Tuning an antibody against an iron chaperone

The target is an iron chaperone from Lactobacillaceae. Its binding site spans several strands and the neighbouring loops and helices, mixing aromatic, polar and charged side chains.

Target sequence: MNAEILEYIDNISNAENRKKFKSIIDWTMTNYPKLDMRMAWNQPTFTDHGTFIVSYKSTIDHISVTSEVYTIQKFTKEIRNSGYKYGKMTYQIPYSENFDSKLLQTLIDFNISDKRDTTRFWRKNSDA

Starting antibody variable domains: VH: EVQLVQSGAEVKKPGESLKISCKGSGYSFTFYNMHWVRQAPGQRLEWMGSINTGNGKPAYNQKFKDRFVFSLDTSVSTAYLQISSLKAEDTAVYYCARDDFRGLDYWGQGTTVTVSS VL: DIQMTQSPSSVSASVGDRVTITCSASQGIDDFLNWYQQKPGKAPKLLIYHADELESGVPSRFSGSGSGTDFTLTISSLQPEDFATYYCQYHDFKPVTFGGGTKLEIK

Backbone model:
Amino acid sequence: MNAEILEYIDNISNAENRKKFKSIIDWTMTNYPKLDMRMAWNQPTFTDHGTFIVSYKSTIDHISVTSEVYTIQKFTKEIRNSGYKYGKMTYQIPYSENFDSKLLQTLIDFNISDKRDTTRFWRKNSDA
Amino acid sequence: EVQLVQSGAEVKKPGESLKISCKGSGYSFTFYNMHWVRQAPGQRLEWMGSINTGNGKPAYNQKFKDRFVFSLDTSVSTAYLQISSLKAEDTAVYYCARDDFRGLDYWGQGTTVTVSS
Amino acid sequence: DIQMTQSPSSVSASVGDRVTITCSASQGIDDFLNWYQQKPGKAPKLLIYHADELESGVPSRFSGSGSGTDFTLTISSLQPEDFATYYCQYHDFKPVTFGGGTKLEIK
């Protein structure tokens, strides 16, 4: 695990929140060992061959999961069924809940497959 | 409706301090980082830096790291820019802007600061 | 830091004209280039992100192109409300920089 990512996790002051945030990072690394992990926007970010896959932010009350507009729109029903609030590129997982690993897997698997030939960091809207 | 509403205009003397507020509404404040952008009269836009709204960690343009402090109160969805030891060259409009990872998609209305003796 | 150079610094044109504004980066930035419109006394407005993607609600007469170091904003048929200053911006995970601006005046 990258030293900057470890520092990000260590700076989460609430011990239970720190443990839960670390668990989603560990889950991502374990299930997707070929993704590259880096710091972007001052938050842990996962890429595949240089293209954006998923990013995570810790707040006081929740973990924000960031994807792309296209991916959030495509899986809006699944996000709603998990009970999560969401926006243009992000949905939130309350620290009071366990994260829905099936939803997260669905979003990550889709981005990896759909973007396997992508050379740009961000998806183009024309690819929608 | 996403809105960023900034505090009102300030007229100050050199050596004084001020604190500009930027209140976000219509969205989850901590989803998106906040940027501060300065524009002196008749001049270009100048990026001052940003703050991670999840943990309050700022990133400053090197030019602005000494007298300029970014902070947050996430309980009221508000970002702050504090300027100390004001100088005449700090006369400008100061904008806050939301970062949606692709660009600065929503901007505050701007806060005009005038520093004169 | 990446430097953004805009050209021209100002341009005067008539309603209906095709206007082209350019922006050059000091090093390759892929498509991490945005365009903003700023009218006098107002905050900037995001027009184009990722070099060529229109922000929601932006008229189709605006278009962007380019990648790497050289980028272009085009207004295909200038309207009176397009009188403004236009800024390019480098934006990704490194420090943000703005171009110097291009003031577009309507004759």
């Amino acid at each position: 695990m990258n030293a900057e990512i470890l520092e990000y996790i260590d700076n989460i002051s609430n011990a239970e929140n720190r443990k839960k945030f670390k668990s989603i990072i560990d889950w991502t690394m374990t299930n997707y060992p070929k993704l590259d992990m880096r710091m972007a926007w001052n938050q842990p970010t996962f890429t595949d061959h240089g293209t954006f896959i998923v990013s995570y932010k810790s707040t006081i009350d929740h973990i924000s999961v960031t994807s792309e507009v296209y991916t959030i729109q495509k899986f809006t029903k699944e996000i709603r069924n998990s009970g999560y609030k969401y926006g243009k590129m992000t949905y939130q997982i309350p620290y009071s809940e366990n994260f829905d690993s099936k939803l997260l897997q669905t979003l990550i698997d889709f981005n990896i497959s759909d973007k396997r030939d992508t050379t740009r960091f961000w998806r183009k809207n024309s690819d929608a | 409706e996403v809105q960023l509403v900034q505090s009102g205009a300030e007229v100050k003397k050199p050596g004084e301090s001020l604190k500009i507020s930027c209140k976000g509404s219509g969205y989850s404040f901590t989803f998106y980082n906040m940027h501060w952008v300065r524009q002196a009269p008749g001049q270009r836009l100048e990026w001052m830096g940003s703050i991670n709204t999840g943990n309050g960690k700022p990133a400053y343009n090197q030019k602005f790291k000494d007298r300029f402090v970014f902070s947050l109160d996430t309980s009221v969805s508000t970002a702050y820019l504090q300027i100390s030891s004001l100088k005449a060259e700090d006369t400008a409009v100061y904008y806050c802007a939301r970062d949606d990872f692709r660009g600065l998609d929503y901007w505050g209305q701007g806060t005009t600061v005038t520093v004169s003796s | 830091d990446i430097q953004m150079t805009q050209s021209p610094s100002s341009v005067s044109a008539s309603v209906g004209d095709r206007v082209t504004i350019t922006c050059s980066a000091s090093q390759g930035i892929d498509d991490f280039l945005n365009w903003y419109q700023q009218k006098p006394g107002k905050a900037p407005k995001l027009l184009i992100y990722h070099a060529d993607e229109l922000e929601s609600g932006v008229p189709s007469r605006f278009s962007g192109s380019g990648s790497g170091t050289d980028f272009t904003l085009t207004i295909s048929s200038l309207q009176p409300e397009d009188f403004a200053t236009y800024y390019c911006q480098y934006h990704d995970f490194k420090p943000v920089t703005f171009g110097g601006g291009t003031k577009l005046e309507i004759k």

The structures and all effects on binding are computed rather than measured. The prefixes H: and L: mark the antibody's heavy and light chains, each numbered sequentially, and unprefixed residues belong to the target. Each round alters the best design so far, called the reference.

What do H:Phe101 to Tyr and H:Arg102 to Val do in the third heavy-chain binding loop? Computed binding holds level, so the starting design remains the reference. Tyrosine keeps the ring contacts with Trp41, Thr66, Met89 and Trp122 and adds hydrogen bonds to Gln43 and Thr66. Valine removes a positive charge near Lys88 and touches Trp122 instead of Met89.

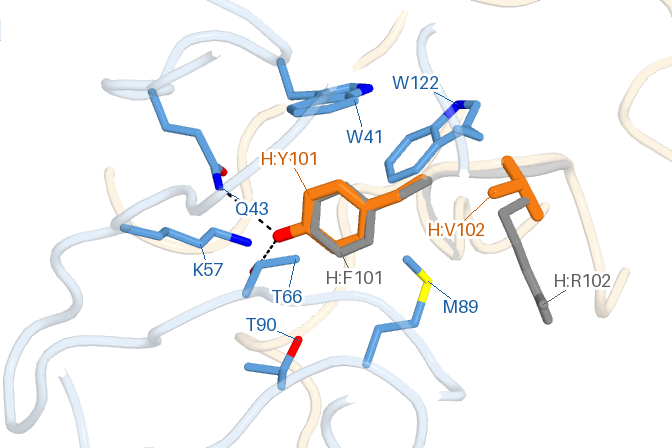
H:Phe101 to Tyr and H:Arg102 to Val near Trp41, Thr66 and Trp122, with old side chains gray, new ones orange and target residues blue. Each close-up shows one of several predicted models, with close polar atoms joined by dashes; a bond that most other predictions lack is treated as absent in the text.

How do H:Ser28 to Pro and L:Asp92 to Lys fare? Computed binding drops sharply, and both are discarded. The original residues only graze Gln92 and Trp41, respectively. The variant cannot be placed reliably on the target, so contacts do not explain the loss.

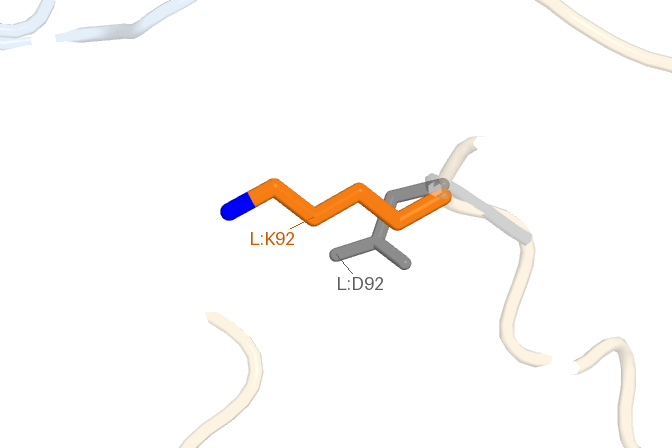
L:Asp92 to Lys, with the variant laid onto the earlier pose.

What about H:Asn52 to Asp, in the second heavy-chain loop? It is expected to help and joins the reference. Asparagine hydrogen-bonds to the backbone of Asn42, whereas aspartate forms a salt bridge with Lys57. Matching that positive charge with a side chain of similar size probably accounts for the gain.

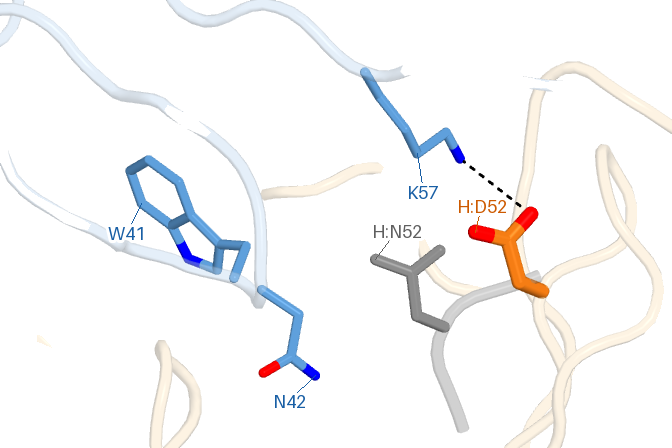
H:Asn52 to Asp beside Asn42 and Lys57.

Does L:Phe32 to Tyr matter in the first light-chain loop? Computed binding goes down, so phenylalanine stays. Both rings rest against Phe121 and Trp122, leaving no clear explanation, though the added hydroxyl may be awkward among these aromatic neighbours.

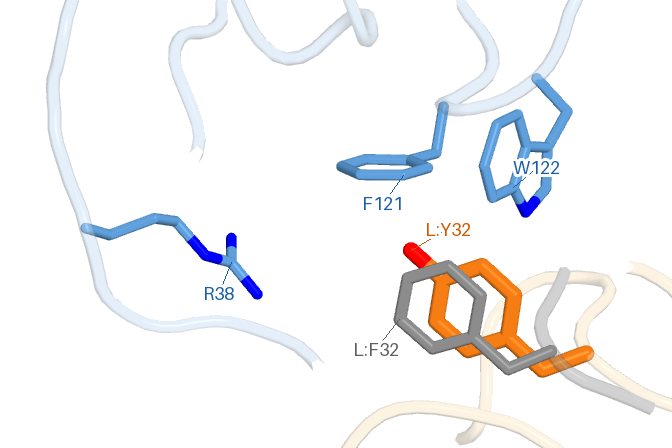
L:Phe32 to Tyr near Phe121 and Trp122.

What follows from H:Phe31 to Asp with H:Asp105 to Ala? Computed binding rises greatly, and both carry forward. In the first heavy-chain loop, phenylalanine lies against Lys85, Tyr86, Gly87 and Gln92. With aspartate there, the antibody sits differently and hydrogen-bonds to His62, Ser64, Thr90 and Gln92. Alanine gives up a salt bridge to Lys88. The new polar network plausibly outweighs that loss, but neither substitution is tested alone.

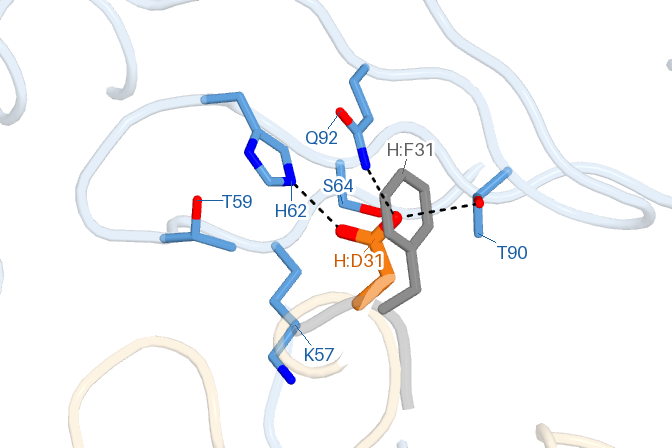
H:Phe31 to Asp near His62, Ser64, Thr90 and Gln92, with the old binder laid onto the new pose.

What does L:Ala51 to Val do in the second light-chain loop? Predicted binding is essentially unchanged, and alanine stays. Neither side chain makes lasting contact with the target.

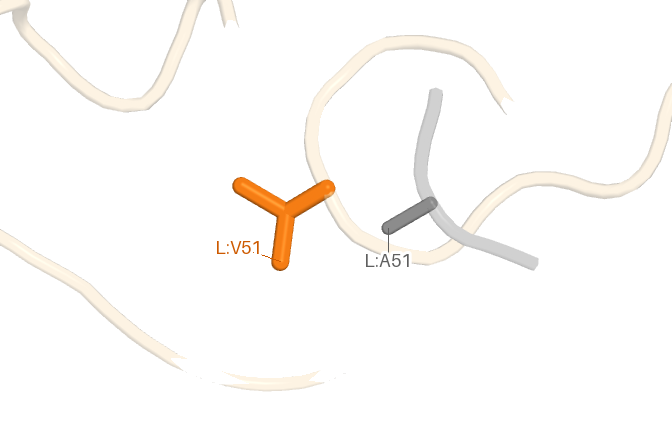
A close view of L:Ala51 to Val.

How about H:Asn33 to Lys with H:Thr53 to Leu? The pair is expected to hurt badly and is dropped. Both original residues hydrogen-bond to Lys57. The new lysine keeps a bond to the Trp41 backbone but brings positive charge near Lys57, while leucine makes no stable contact. Repulsion and lost hydrogen bonds may both contribute.

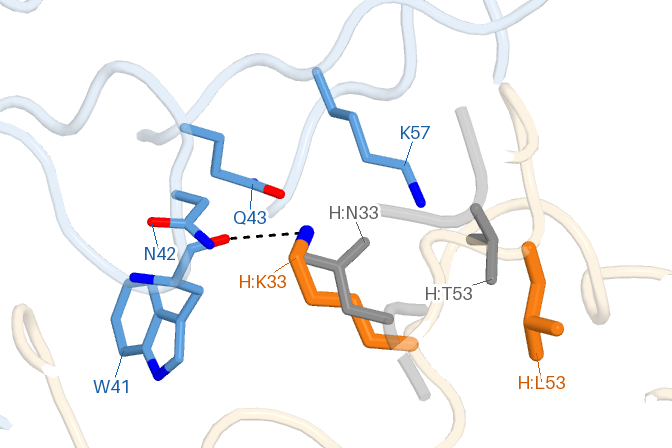
H:Asn33 to Lys and H:Thr53 to Leu near Trp41 and Lys57.

What happens with H:Asp52 to Thr and L:His50 to Met? Computed binding falls, and the reference stands. Threonine retains a hydrogen bond to Asn42 but cannot form the Lys57 salt bridge, a likely cost. Methionine preserves histidine's contacts with Arg120 and Trp122 but loses Phe121.

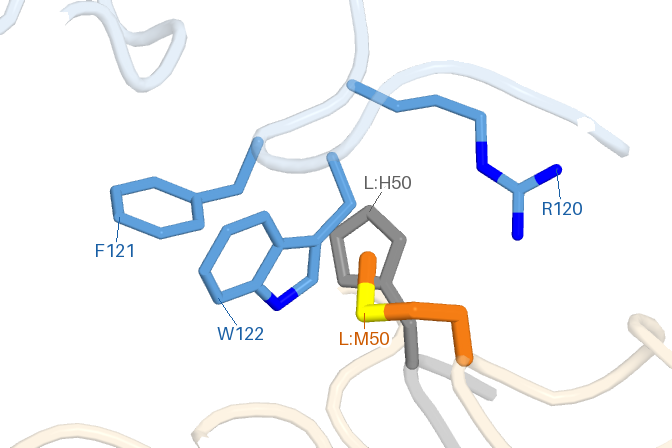
L:His50 to Met near Arg120, Phe121 and Trp122.

Where do H:Asp31 to Phe and H:Phe101 to Pro lead? Computed binding goes far down, and neither is kept. No dependable structure of the complex emerges. Phenylalanine cannot supply aspartate's side-chain hydrogen bonds, and proline lacks the aromatic ring that meets Trp41 and Trp122, so either could be responsible.

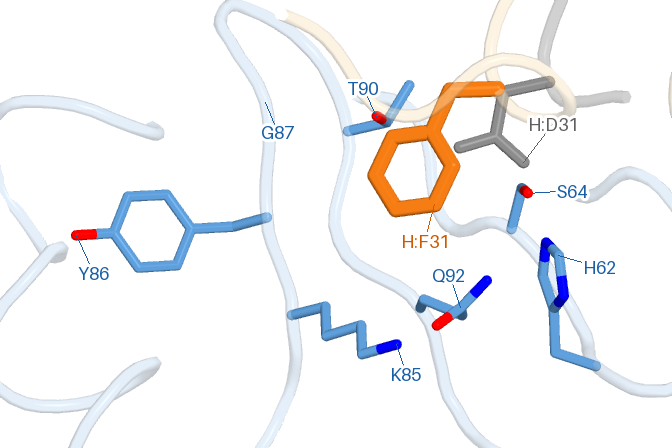
H:Asp31 to Phe near His62, Ser64, Tyr86 and Gln92.

What comes of H:Phe101 to Lys with L:Asp52 to Ser? Together they are expected to hurt, so both are set aside. Lysine still reaches Trp41, Thr66 and Trp122 but loses Met89, and its charge may suit this largely nonpolar patch poorly. Serine forfeits a salt bridge to Arg120, so the cost may be shared.

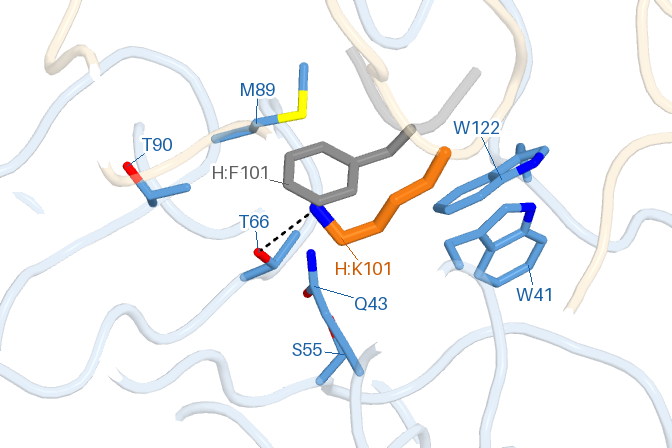
H:Phe101 to Lys among Trp41, Thr66, Met89 and Trp122.

How do L:Asp52 to Leu and L:Glu55 to Lys compare with the reference? Computed binding goes up, and both are adopted. Leucine lies against Arg120 in place of the salt bridge. Where glutamate has no lasting contact, lysine pairs with Asp127, despite the nearby positive Lys88. Either new interaction could underlie the gain.

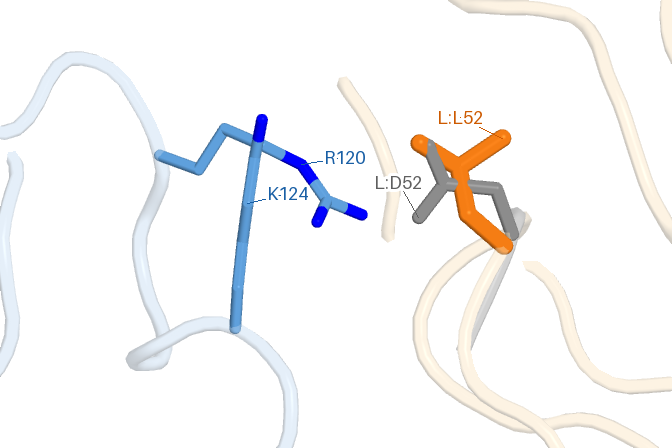
L:Asp52 to Leu beside Arg120 and Lys124.

What is the effect of H:Asp52 to Asn and L:Lys55 to Glu, which restore two starting residues? Computed binding falls steeply, and the reference is retained. Salt bridges to Lys57 and Asp127 both disappear, suggesting that these charge pairs matter, although this round cannot separate them.

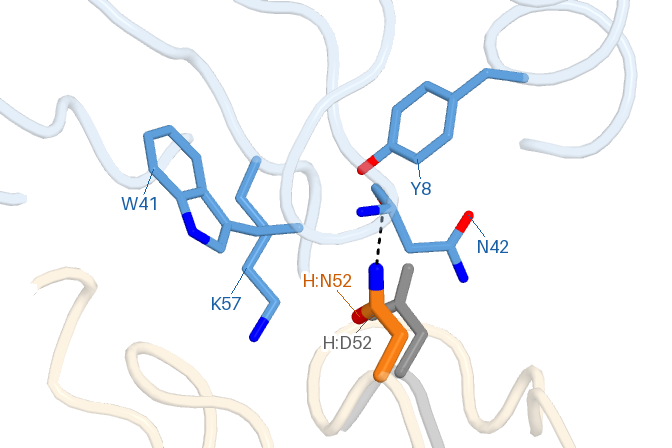
H:Asp52 to Asn near Asn42 and Lys57.

What about H:Gly54 to Asn with L:Leu52 to Tyr? This combination is expected to hurt and is left behind. Asparagine bonds to the backbones of Ser58 and Ile60, which glycine only brushes, and tyrosine adds a hydrogen bond to Arg120. However, H:Asp31, H:Thr53 and L:His50 lose bonds to Ser64, Lys57 and Arg120, respectively. The larger side chains may gain contacts by disturbing better ones.

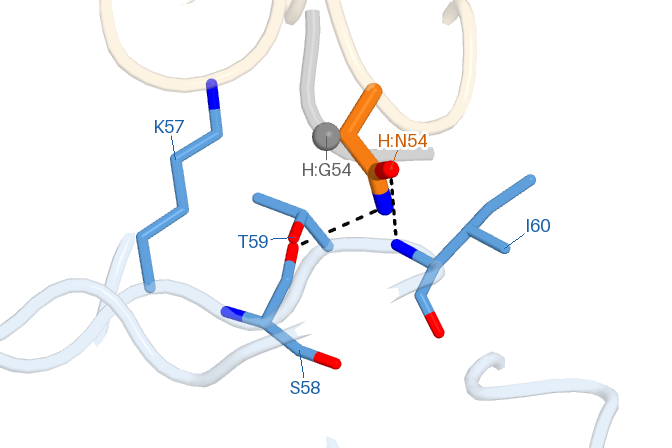
H:Gly54 to Asn beside Ser58, Thr59 and Ile60.

What does L:His50 to Met do alone? Computed binding hardly moves, and histidine stays. Methionine loses the side-chain contacts with Arg120 but keeps the backbone bond and still touches Phe121 and Trp122. This points to H:Asp52 to Thr as the cost in the earlier pairing, though the reference has since changed.

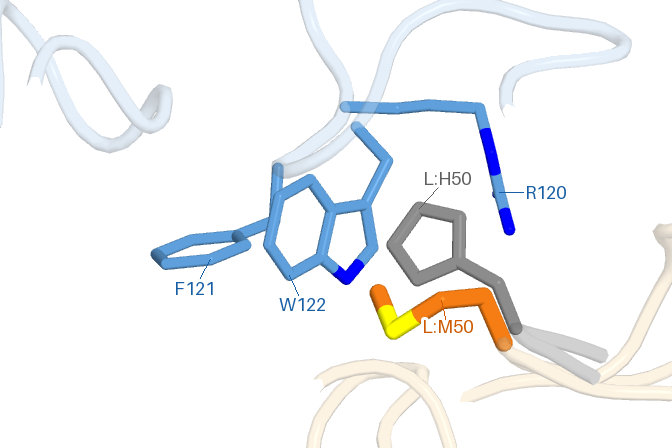
L:His50 to Met beside Arg120, Phe121 and Trp122.

Does L:His91 to Leu make a difference in the third light-chain loop? It is predicted to be about neutral and is not adopted. Both residues only skim Trp41, so little seems to depend on this contact.

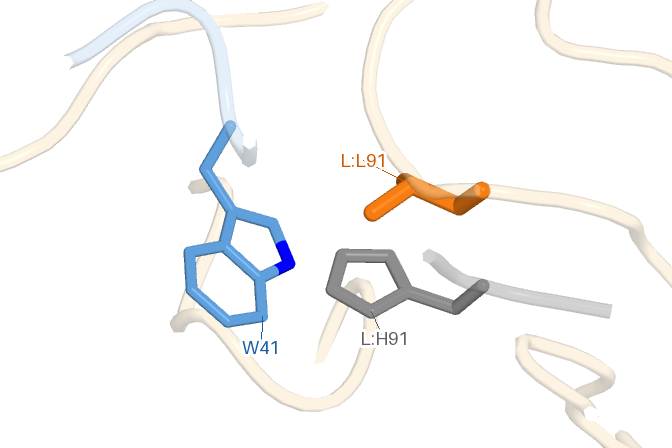
L:His91 to Leu near Trp41.

How do L:Tyr49 to Asp, in the framework, and L:His50 to Leu fare? Computed binding stays about level, leaving the reference in place. Aspartate loses tyrosine's contacts with Asp127, and leucine retains only Trp122 and the backbone bond to Arg120. Neither original ring appears essential.

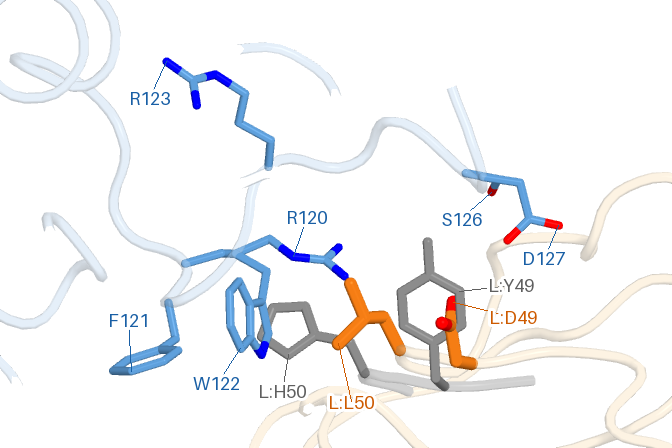
L:Tyr49 to Asp and L:His50 to Leu near Arg120, Trp122 and Asp127.

What results from H:Asp52 to His with L:Ala51 to Glu? Predicted binding is much the same, and neither carries forward. Histidine gives up the Lys57 salt bridge but nestles against Tyr8, Asn42 and Lys57. Whereas alanine barely reaches Arg120, glutamate bonds to the backbones of Phe121 and Trp122. These additions may offset the lost charge pair.

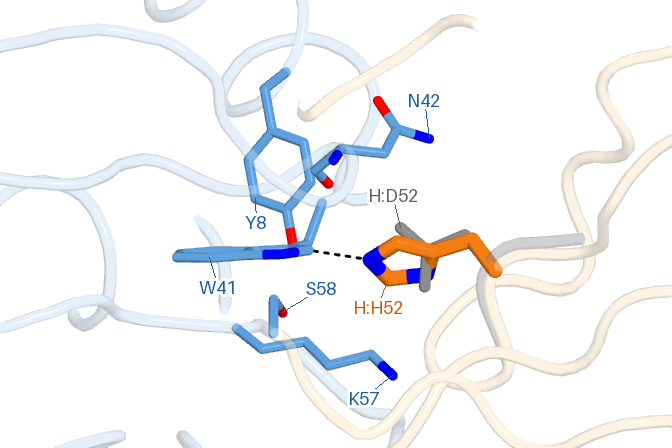
H:Asp52 to His among Tyr8, Asn42 and Lys57.

The best design combines H:Phe31 to Asp, H:Asn52 to Asp, H:Asp105 to Ala, L:Asp52 to Leu and L:Glu55 to Lys. Its computed binding is far above that of the start, and its interface is modelled with confidence.

Final sequence: VH: EVQLVQSGAEVKKPGESLKISCKGSGYSFTDYNMHWVRQAPGQRLEWMGSIDTGNGKPAYNQKFKDRFVFSLDTSVSTAYLQISSLKAEDTAVYYCARDDFRGLAYWGQGTTVTVSS VL: DIQMTQSPSSVSASVGDRVTITCSASQGIDDFLNWYQQKPGKAPKLLIYHALELKSGVPSRFSGSGSGTDFTLTISSLQPEDFATYYCQYHDFKPVTFGGGTKLEIK

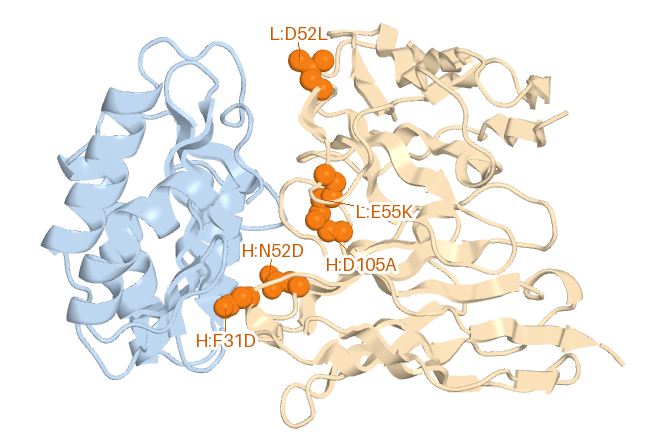
The whole final complex, with the target pale blue, the binder pale orange and side chains that differ from the start as orange spheres.

The predictions favor compact, polar heavy-chain partners around Lys57: an acid at H:52, supported by hydrogen bonds from H:Asn33 and H:Thr53. They also favor aspartate at H:31, facing His62, Ser64 and Gln92. An aromatic ring at H:101 suits the patch formed by Trp41, Met89 and Trp122, while L:32 does better with phenylalanine than tyrosine. Leucine at L:52 against Arg120 and lysine at L:55 opposite Asp127 are favored as a pair, and L:49 to L:51 and L:91 appear more tolerant.

The modelled losses, mostly from paired substitutions, argue against placing positive charge beside Lys57, removing its acidic partner without compensating contacts, putting lysine or proline at H:101, or enlarging H:54 and L:52 together.